User: A tyrosine on a helix, with arginines nearby, marks this site on an Actinomycetes resolvase/invertase-type recombinase catalytic domain-containing protein. The binder is a nanobody, numbered sequentially.

Target: MTSIVGYARVSTREQNPAAQEAELRAAGAMRVFVDRGESSRVRDRPQWIACLDYLREGDTLVVRRLDRIAGSEKMAIETINDLAERGVNIRSLSEPDIDTTTPMGRALFGIVAVFAQLRVDRG

Starting nanobody: QVKLEESGGGLVQAGGSLRLSCAASGSTSGVSYMGWFRQAPGKEREFVADISLKSGSAYYADSVKGRFTIYRDNYKNTVYLQMNSLKPEDTAVYYCNAAERKRGIDYWGQGTQVTVSS

Predicted starting complex, target first:
């Protein structure tokens, strides 16, 4: 069974911390992993790690914005590449062109992955 | 092959409690998650709760959060769903699911009927 899986990251100062999770469920997420806190470091995001372990080929990861899964451009590119290699789709609710379930979205992520490889090779 | 044996369904009055159990047998070493879905007549099957067999972390649908508790038996590949404060809208066939998330394989039980009378 393929699934739509949500990931949310909310600050401890968020006035409505449930809003992001509710938005993701409305977009079809069966399960939502939620990290609380302001740190973007991976070890401070245990639910992100659990989310990556939960995801499988054919699943779709839904986020409100890409900045929920990456604190830098480098991290975003690495995350997109890792998901693509695993056959996991990604969709951003606030950045609708970021949607690997469509041919245009897949093409865009292919271009991003090529540019990420070129940047890594140059050091 | 994984087989799932469900039990614990039945008829109960609103406000009552039931405990469902699901025992997994067979080649279970690859199973990473177990959980429960339900299907009411004329509706699609919906997620209720699951638990990671690695970490013990549980997740619940909003409609059951605070009323239902999923937990596991560390020794027997068995998960339980404690259902408290039952409502008529909880009436459904409850299906156990076991997932080998790494391999993309799902196993399903035959279902157990839960009926909540008003």

Model: Every structure and binding outcome here is computed, not measured.

User: How does a mutant with leucine in place of Tyr33, tyrosine in place of Asp50 and glutamate in place of Asp106 rank against the start?

Model: Below it in predicted binding. Originally, Tyr33 in CDR1 rests on target Tyr54, while Asp50 in CDR2 and Asp106 in CDR3 form salt bridges with target Arg31 and Arg56. The mutant has no reliable placement, and no single mutation can be blamed.

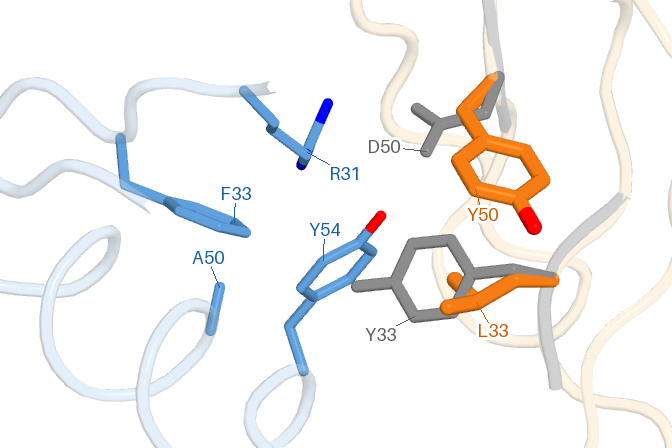
Tyrosine at 50 and leucine at 33, overlaid on the earlier pose near target Arg31 and Tyr54, with old side chains gray, new ones orange and target residues blue. Each close-up shows one of several predicted models, with close polar atoms joined by dashes; the text counts only contacts that most of the models share.

User: With aspartate in place of Tyr59, how well does the nanobody bind?

Model: Less well than before, the prediction says, and its position becomes uncertain. This CDR2 tyrosine lies against target Arg31 and Val32, hydrogen bonding to Glu21 and the Val32 backbone. Aspartate probably falls short and may repel Glu21.

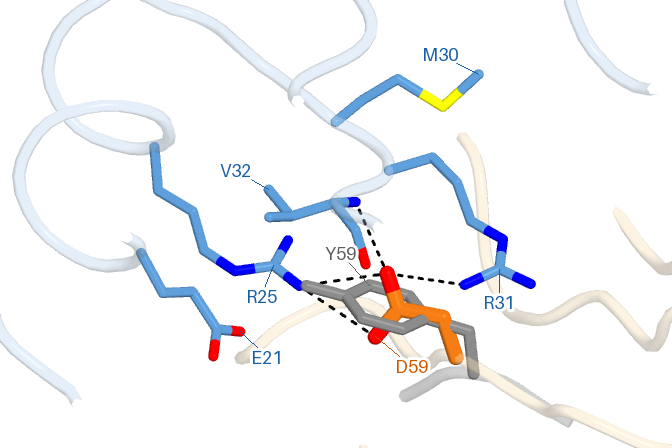
Aspartate in place of Tyr59, near target Glu21, Arg31 and Val32.

User: Gain, loss or no change from proline in place of Ala99?

Model: A predicted gain, making this the incumbent, or best design so far. Alanine in CDR3 has no lasting contact, whereas proline meets target Arg56. Binder Ser32 gains a hydrogen bond to target Asp53, and binder Arg101 shifts from Tyr54 toward Asp53. Proline's rigid ring may help shape the loop.

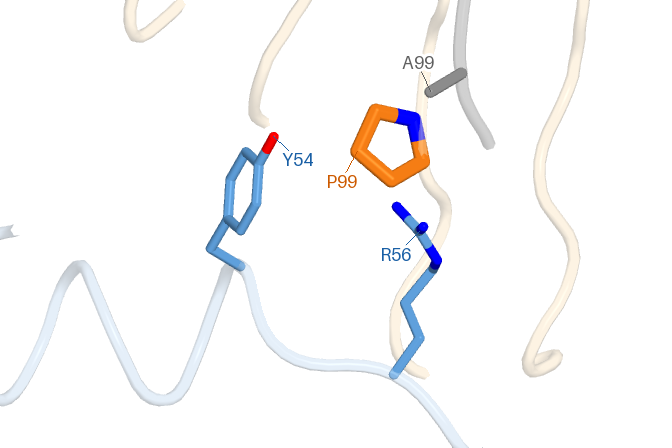
Proline in place of Ala99, with target Tyr54 and Arg56.

User: What's aspartate in place of Pro99 likely to do?

Model: Greatly diminish predicted binding, leaving no dependable pose. Pairing with target Arg56 looks plausible, but this spot may prefer a compact nonpolar group to a charge.

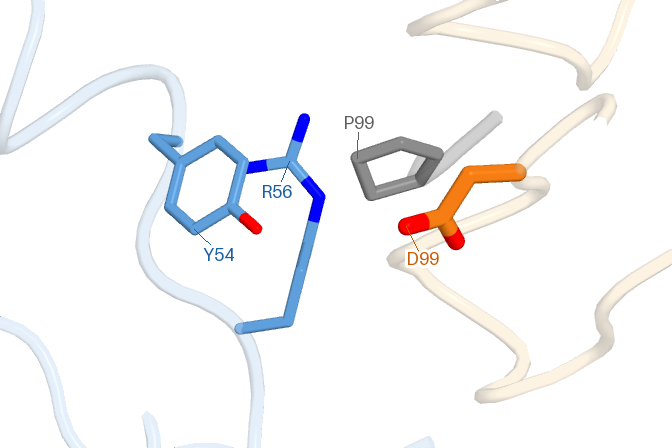
Aspartate in place of Pro99, near target Tyr54 and Arg56.

User: Where does a mutant rank with arginine in place of Tyr33, glutamine in place of Tyr59 and leucine in place of Pro99?

Model: Far below the incumbent in the prediction, with no settled placement. It removes rings that touch target Phe33 and Tyr54, Arg25 and Arg31, and Arg56, respectively. Their individual costs cannot be separated.

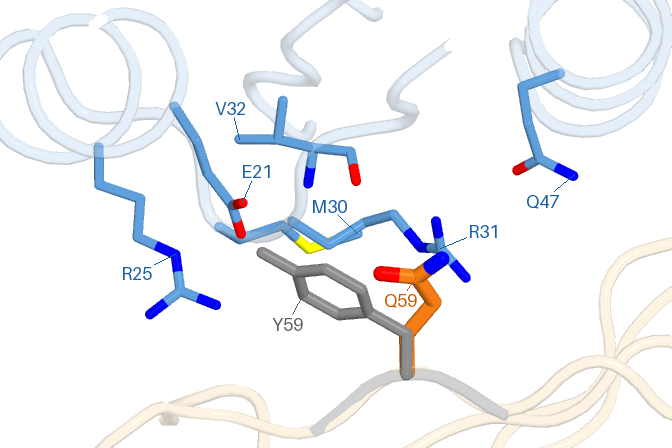
Glutamine in place of Tyr59, overlaid on the earlier pose near target Glu21, Arg25 and Arg31.

User: How well does it bind with only leucine in place of Tyr33?

Model: Much less well, by prediction, and the pose is unreliable. Tyrosine sits against the target's Phe33 and Tyr54. Leucine is hydrophobic but lacks a flat aromatic face, which those rings seem to favor.

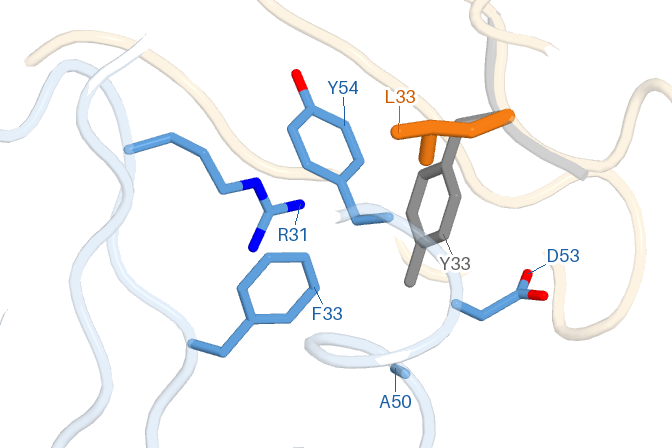
Leucine in place of Tyr33, overlaid on the earlier pose near target Phe33 and Tyr54.

User: Is phenylalanine in place of Tyr33 a gain, a loss or neither?

Model: A computed gain, and the new incumbent. The ring keeps target Phe33 and Tyr54 and adds Ala50, while binder Pro99 now touches Tyr54. Shedding the hydroxyl probably suits this largely nonpolar patch.

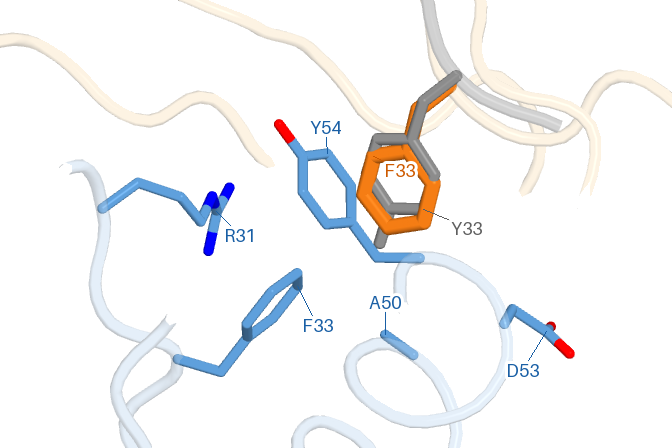
Phenylalanine in place of Tyr33, with target Phe33, Ala50 and Tyr54.

User: What should tryptophan in place of Tyr59 do to binding?

Model: It is expected to diminish it sharply, with no trustworthy pose. Here tyrosine hydrogen bonds to target Glu21, Arg25 and the Val32 backbone. Tryptophan is bulkier and lacks the hydroxyl, so aromaticity alone seems insufficient.

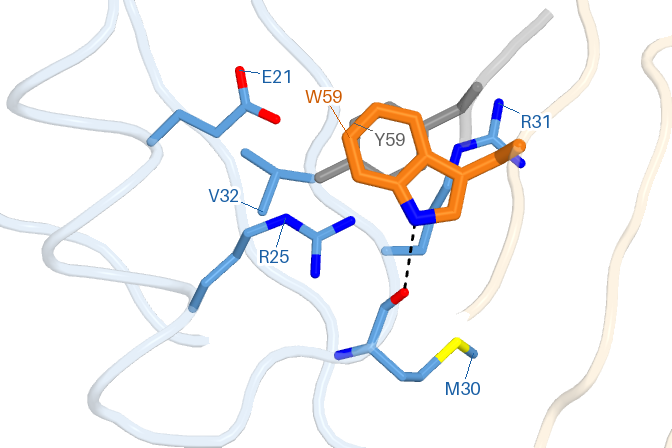
Tryptophan in place of Tyr59, near target Glu21, Arg25 and Val32.

User: Against this incumbent, how does aspartate in place of Pro99 rank?

Model: Far below in predicted binding, again without a clear placement. Proline now leans on target Tyr54, where a carboxylate would probably be a poor substitute.

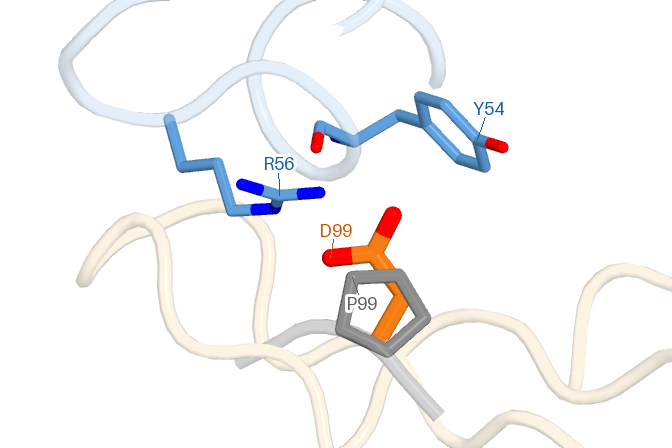
Aspartate in place of Pro99, overlaid on the earlier pose near target Tyr54 and Arg56.

User: After isoleucine in place of Val31, how well does it bind?

Model: About as well as before, according to the prediction. Neither residue at this CDR1 position keeps contact with the target, so an extra methylene probably matters little. Valine stays.

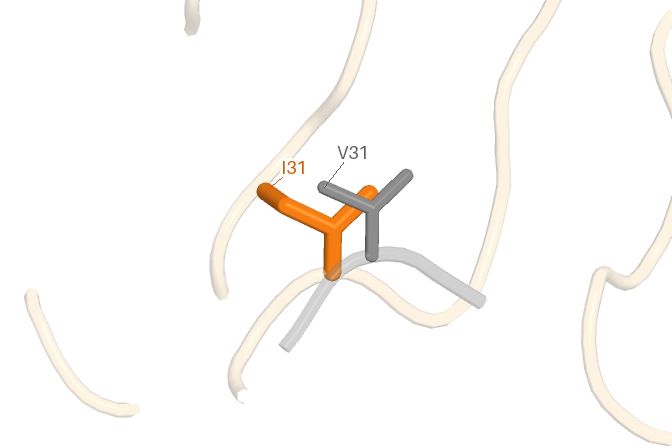
Isoleucine in place of Val31, with no target residue close enough to draw.

User: Gain, loss or no change from phenylalanine in place of Arg101?

Model: A predicted loss. This CDR3 arginine touches target Asp53 and the like-charged Arg86. Phenylalanine keeps both neighbors, removes that repulsion and adds Arg56, so the contacts don't readily explain the result. Positive charge near Asp53 may matter.

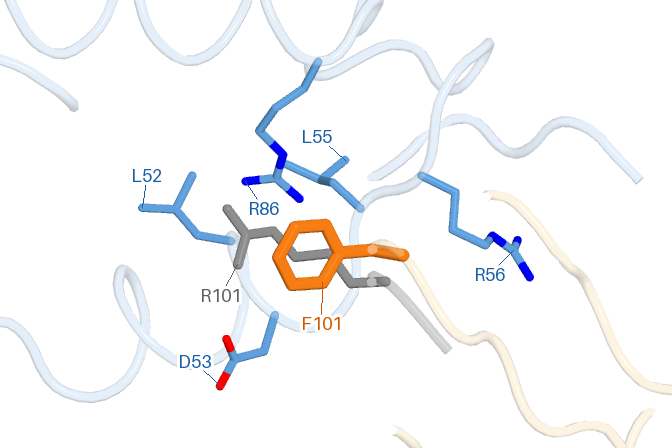
Phenylalanine in place of Arg101, with target Asp53, Arg56 and Arg86.

User: What's valine in place of Asp106 likely to do?

Model: Diminish modelled binding severely and leave the pose in doubt. Valine cannot replace the aspartate's salt bridge with target Arg56, which is the likely cause.

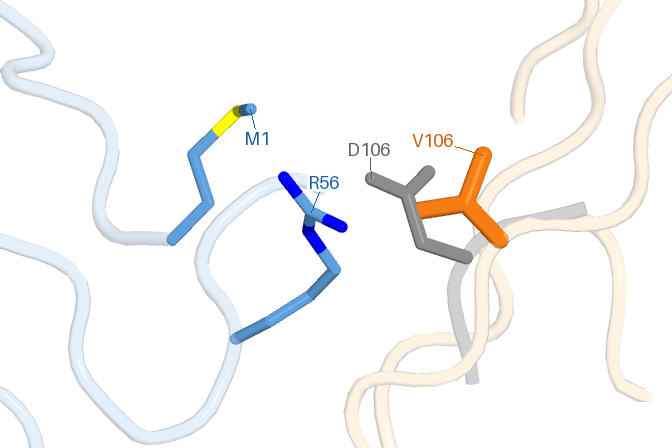
Valine in place of Asp106, near target Met1 and Arg56.

User: How does a mutant rank with threonine in place of Arg103, serine in place of Gly104 and tyrosine in place of Ile105?

Model: Far above in predicted binding, so it becomes the incumbent. None of the old CDR3 residues holds a lasting contact. Now the backbones of Thr103 and Tyr105 hydrogen bond to target Arg56, and Ser104 bonds backbone to backbone with target Met1, although binder Tyr59 loses its bond to Val32. The new bonds use the binder's main chain, suggesting that the trio improves the loop's shape.

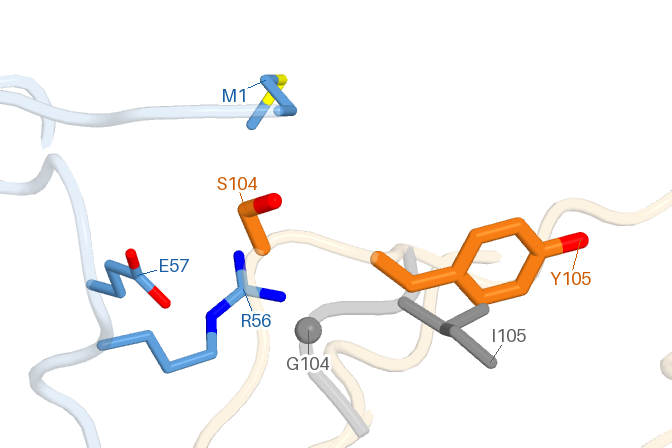
Serine at 104 and tyrosine at 105 near target Met1 and Arg56, with the old binder overlaid on the new pose.

User: And how well does it bind with glycine in place of Ser104?

Model: Less well than the incumbent, the prediction says. Glycine only grazes target Arg56, the bond to Met1 goes, and binder Thr103 loses its bond to Arg56. Serine therefore seems to contribute, perhaps by limiting the loop's flexibility.

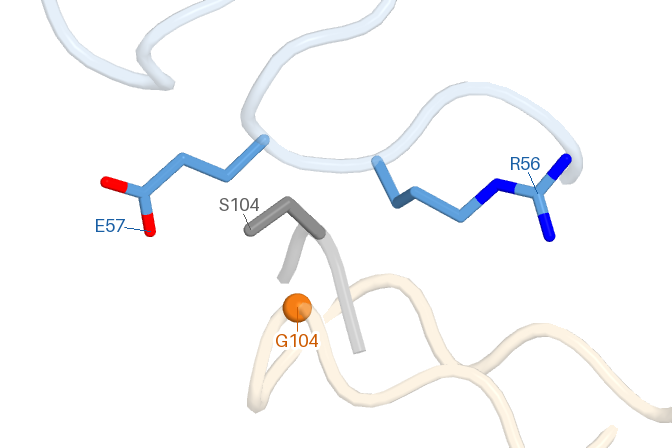
Glycine in place of Ser104 near target Arg56 and Glu57, with the old binder overlaid on the new pose.

User: Gain, loss or no change from asparagine in place of Ser32, histidine in place of Ser104 and glutamine in place of Asp106?

Model: A large predicted loss. Asn32 in CDR1 keeps the hydrogen bond to target Asp53, but His104 gives up the Met1 bond, and neutral Gln106 touches Arg56 without a salt bridge. Binder Thr103 and Tyr105 lose their bonds to Arg56, and binder Lys54 its salt bridge to Asp53. The damage cannot be assigned to one mutation.

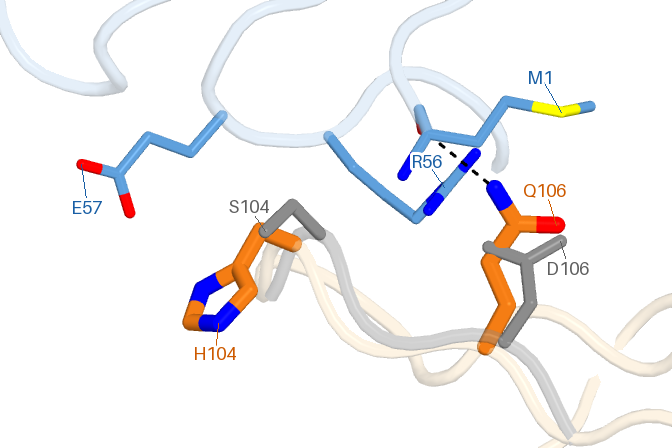
Glutamine at 106 and histidine at 104, near target Met1, Arg56 and Glu57.

User: Which design is best overall?

Model: The one carrying Phe33, Pro99, Thr103, Ser104 and Tyr105. It is predicted to bind far better than the start, with a confidently modelled interface.

Final nanobody: QVKLEESGGGLVQAGGSLRLSCAASGSTSGVSFMGWFRQAPGKEREFVADISLKSGSAYYADSVKGRFTIYRDNYKNTVYLQMNSLKPEDTAVYYCNAPERKTSYDYWGQGTQVTVSS

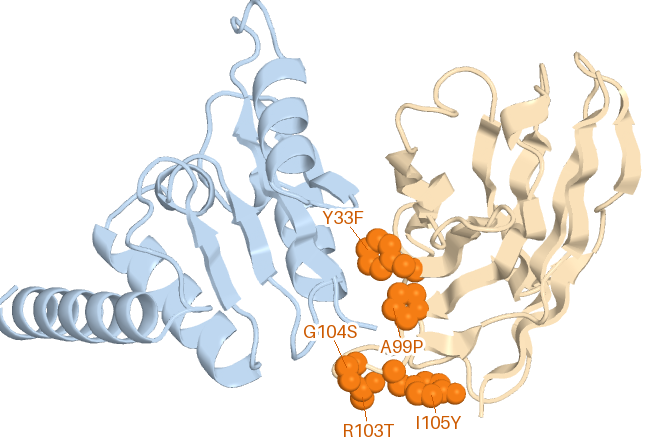
The final complex, with the target pale blue, the binder pale orange and side chains that differ from the start as orange spheres.

User: What does this target want from a binder?

Model: The predictions favor an aromatic ring at binder position 33, preferably phenylalanine, against target Phe33, Ala50 and Tyr54. They favor tyrosine at 59, lying along Arg31 and Val32 and bonding to Glu21. Around target Arg56 and Met1, they favor proline at 99, aspartate at 106 and a Thr103, Ser104, Tyr105 stretch that offers backbone hydrogen bonds. Binder Arg101 and Lys54 pair with target Asp53, binder Asp50 pairs with Arg31, and framework Phe37, Phe47 and Trp108 cover Met1 and Met30, though of these only position 101 is varied alone.

The predictions argue against leucine at 33, aspartate or tryptophan at 59, aspartate at 99, phenylalanine at 101, glycine at 104 and removing the negative charge at 106.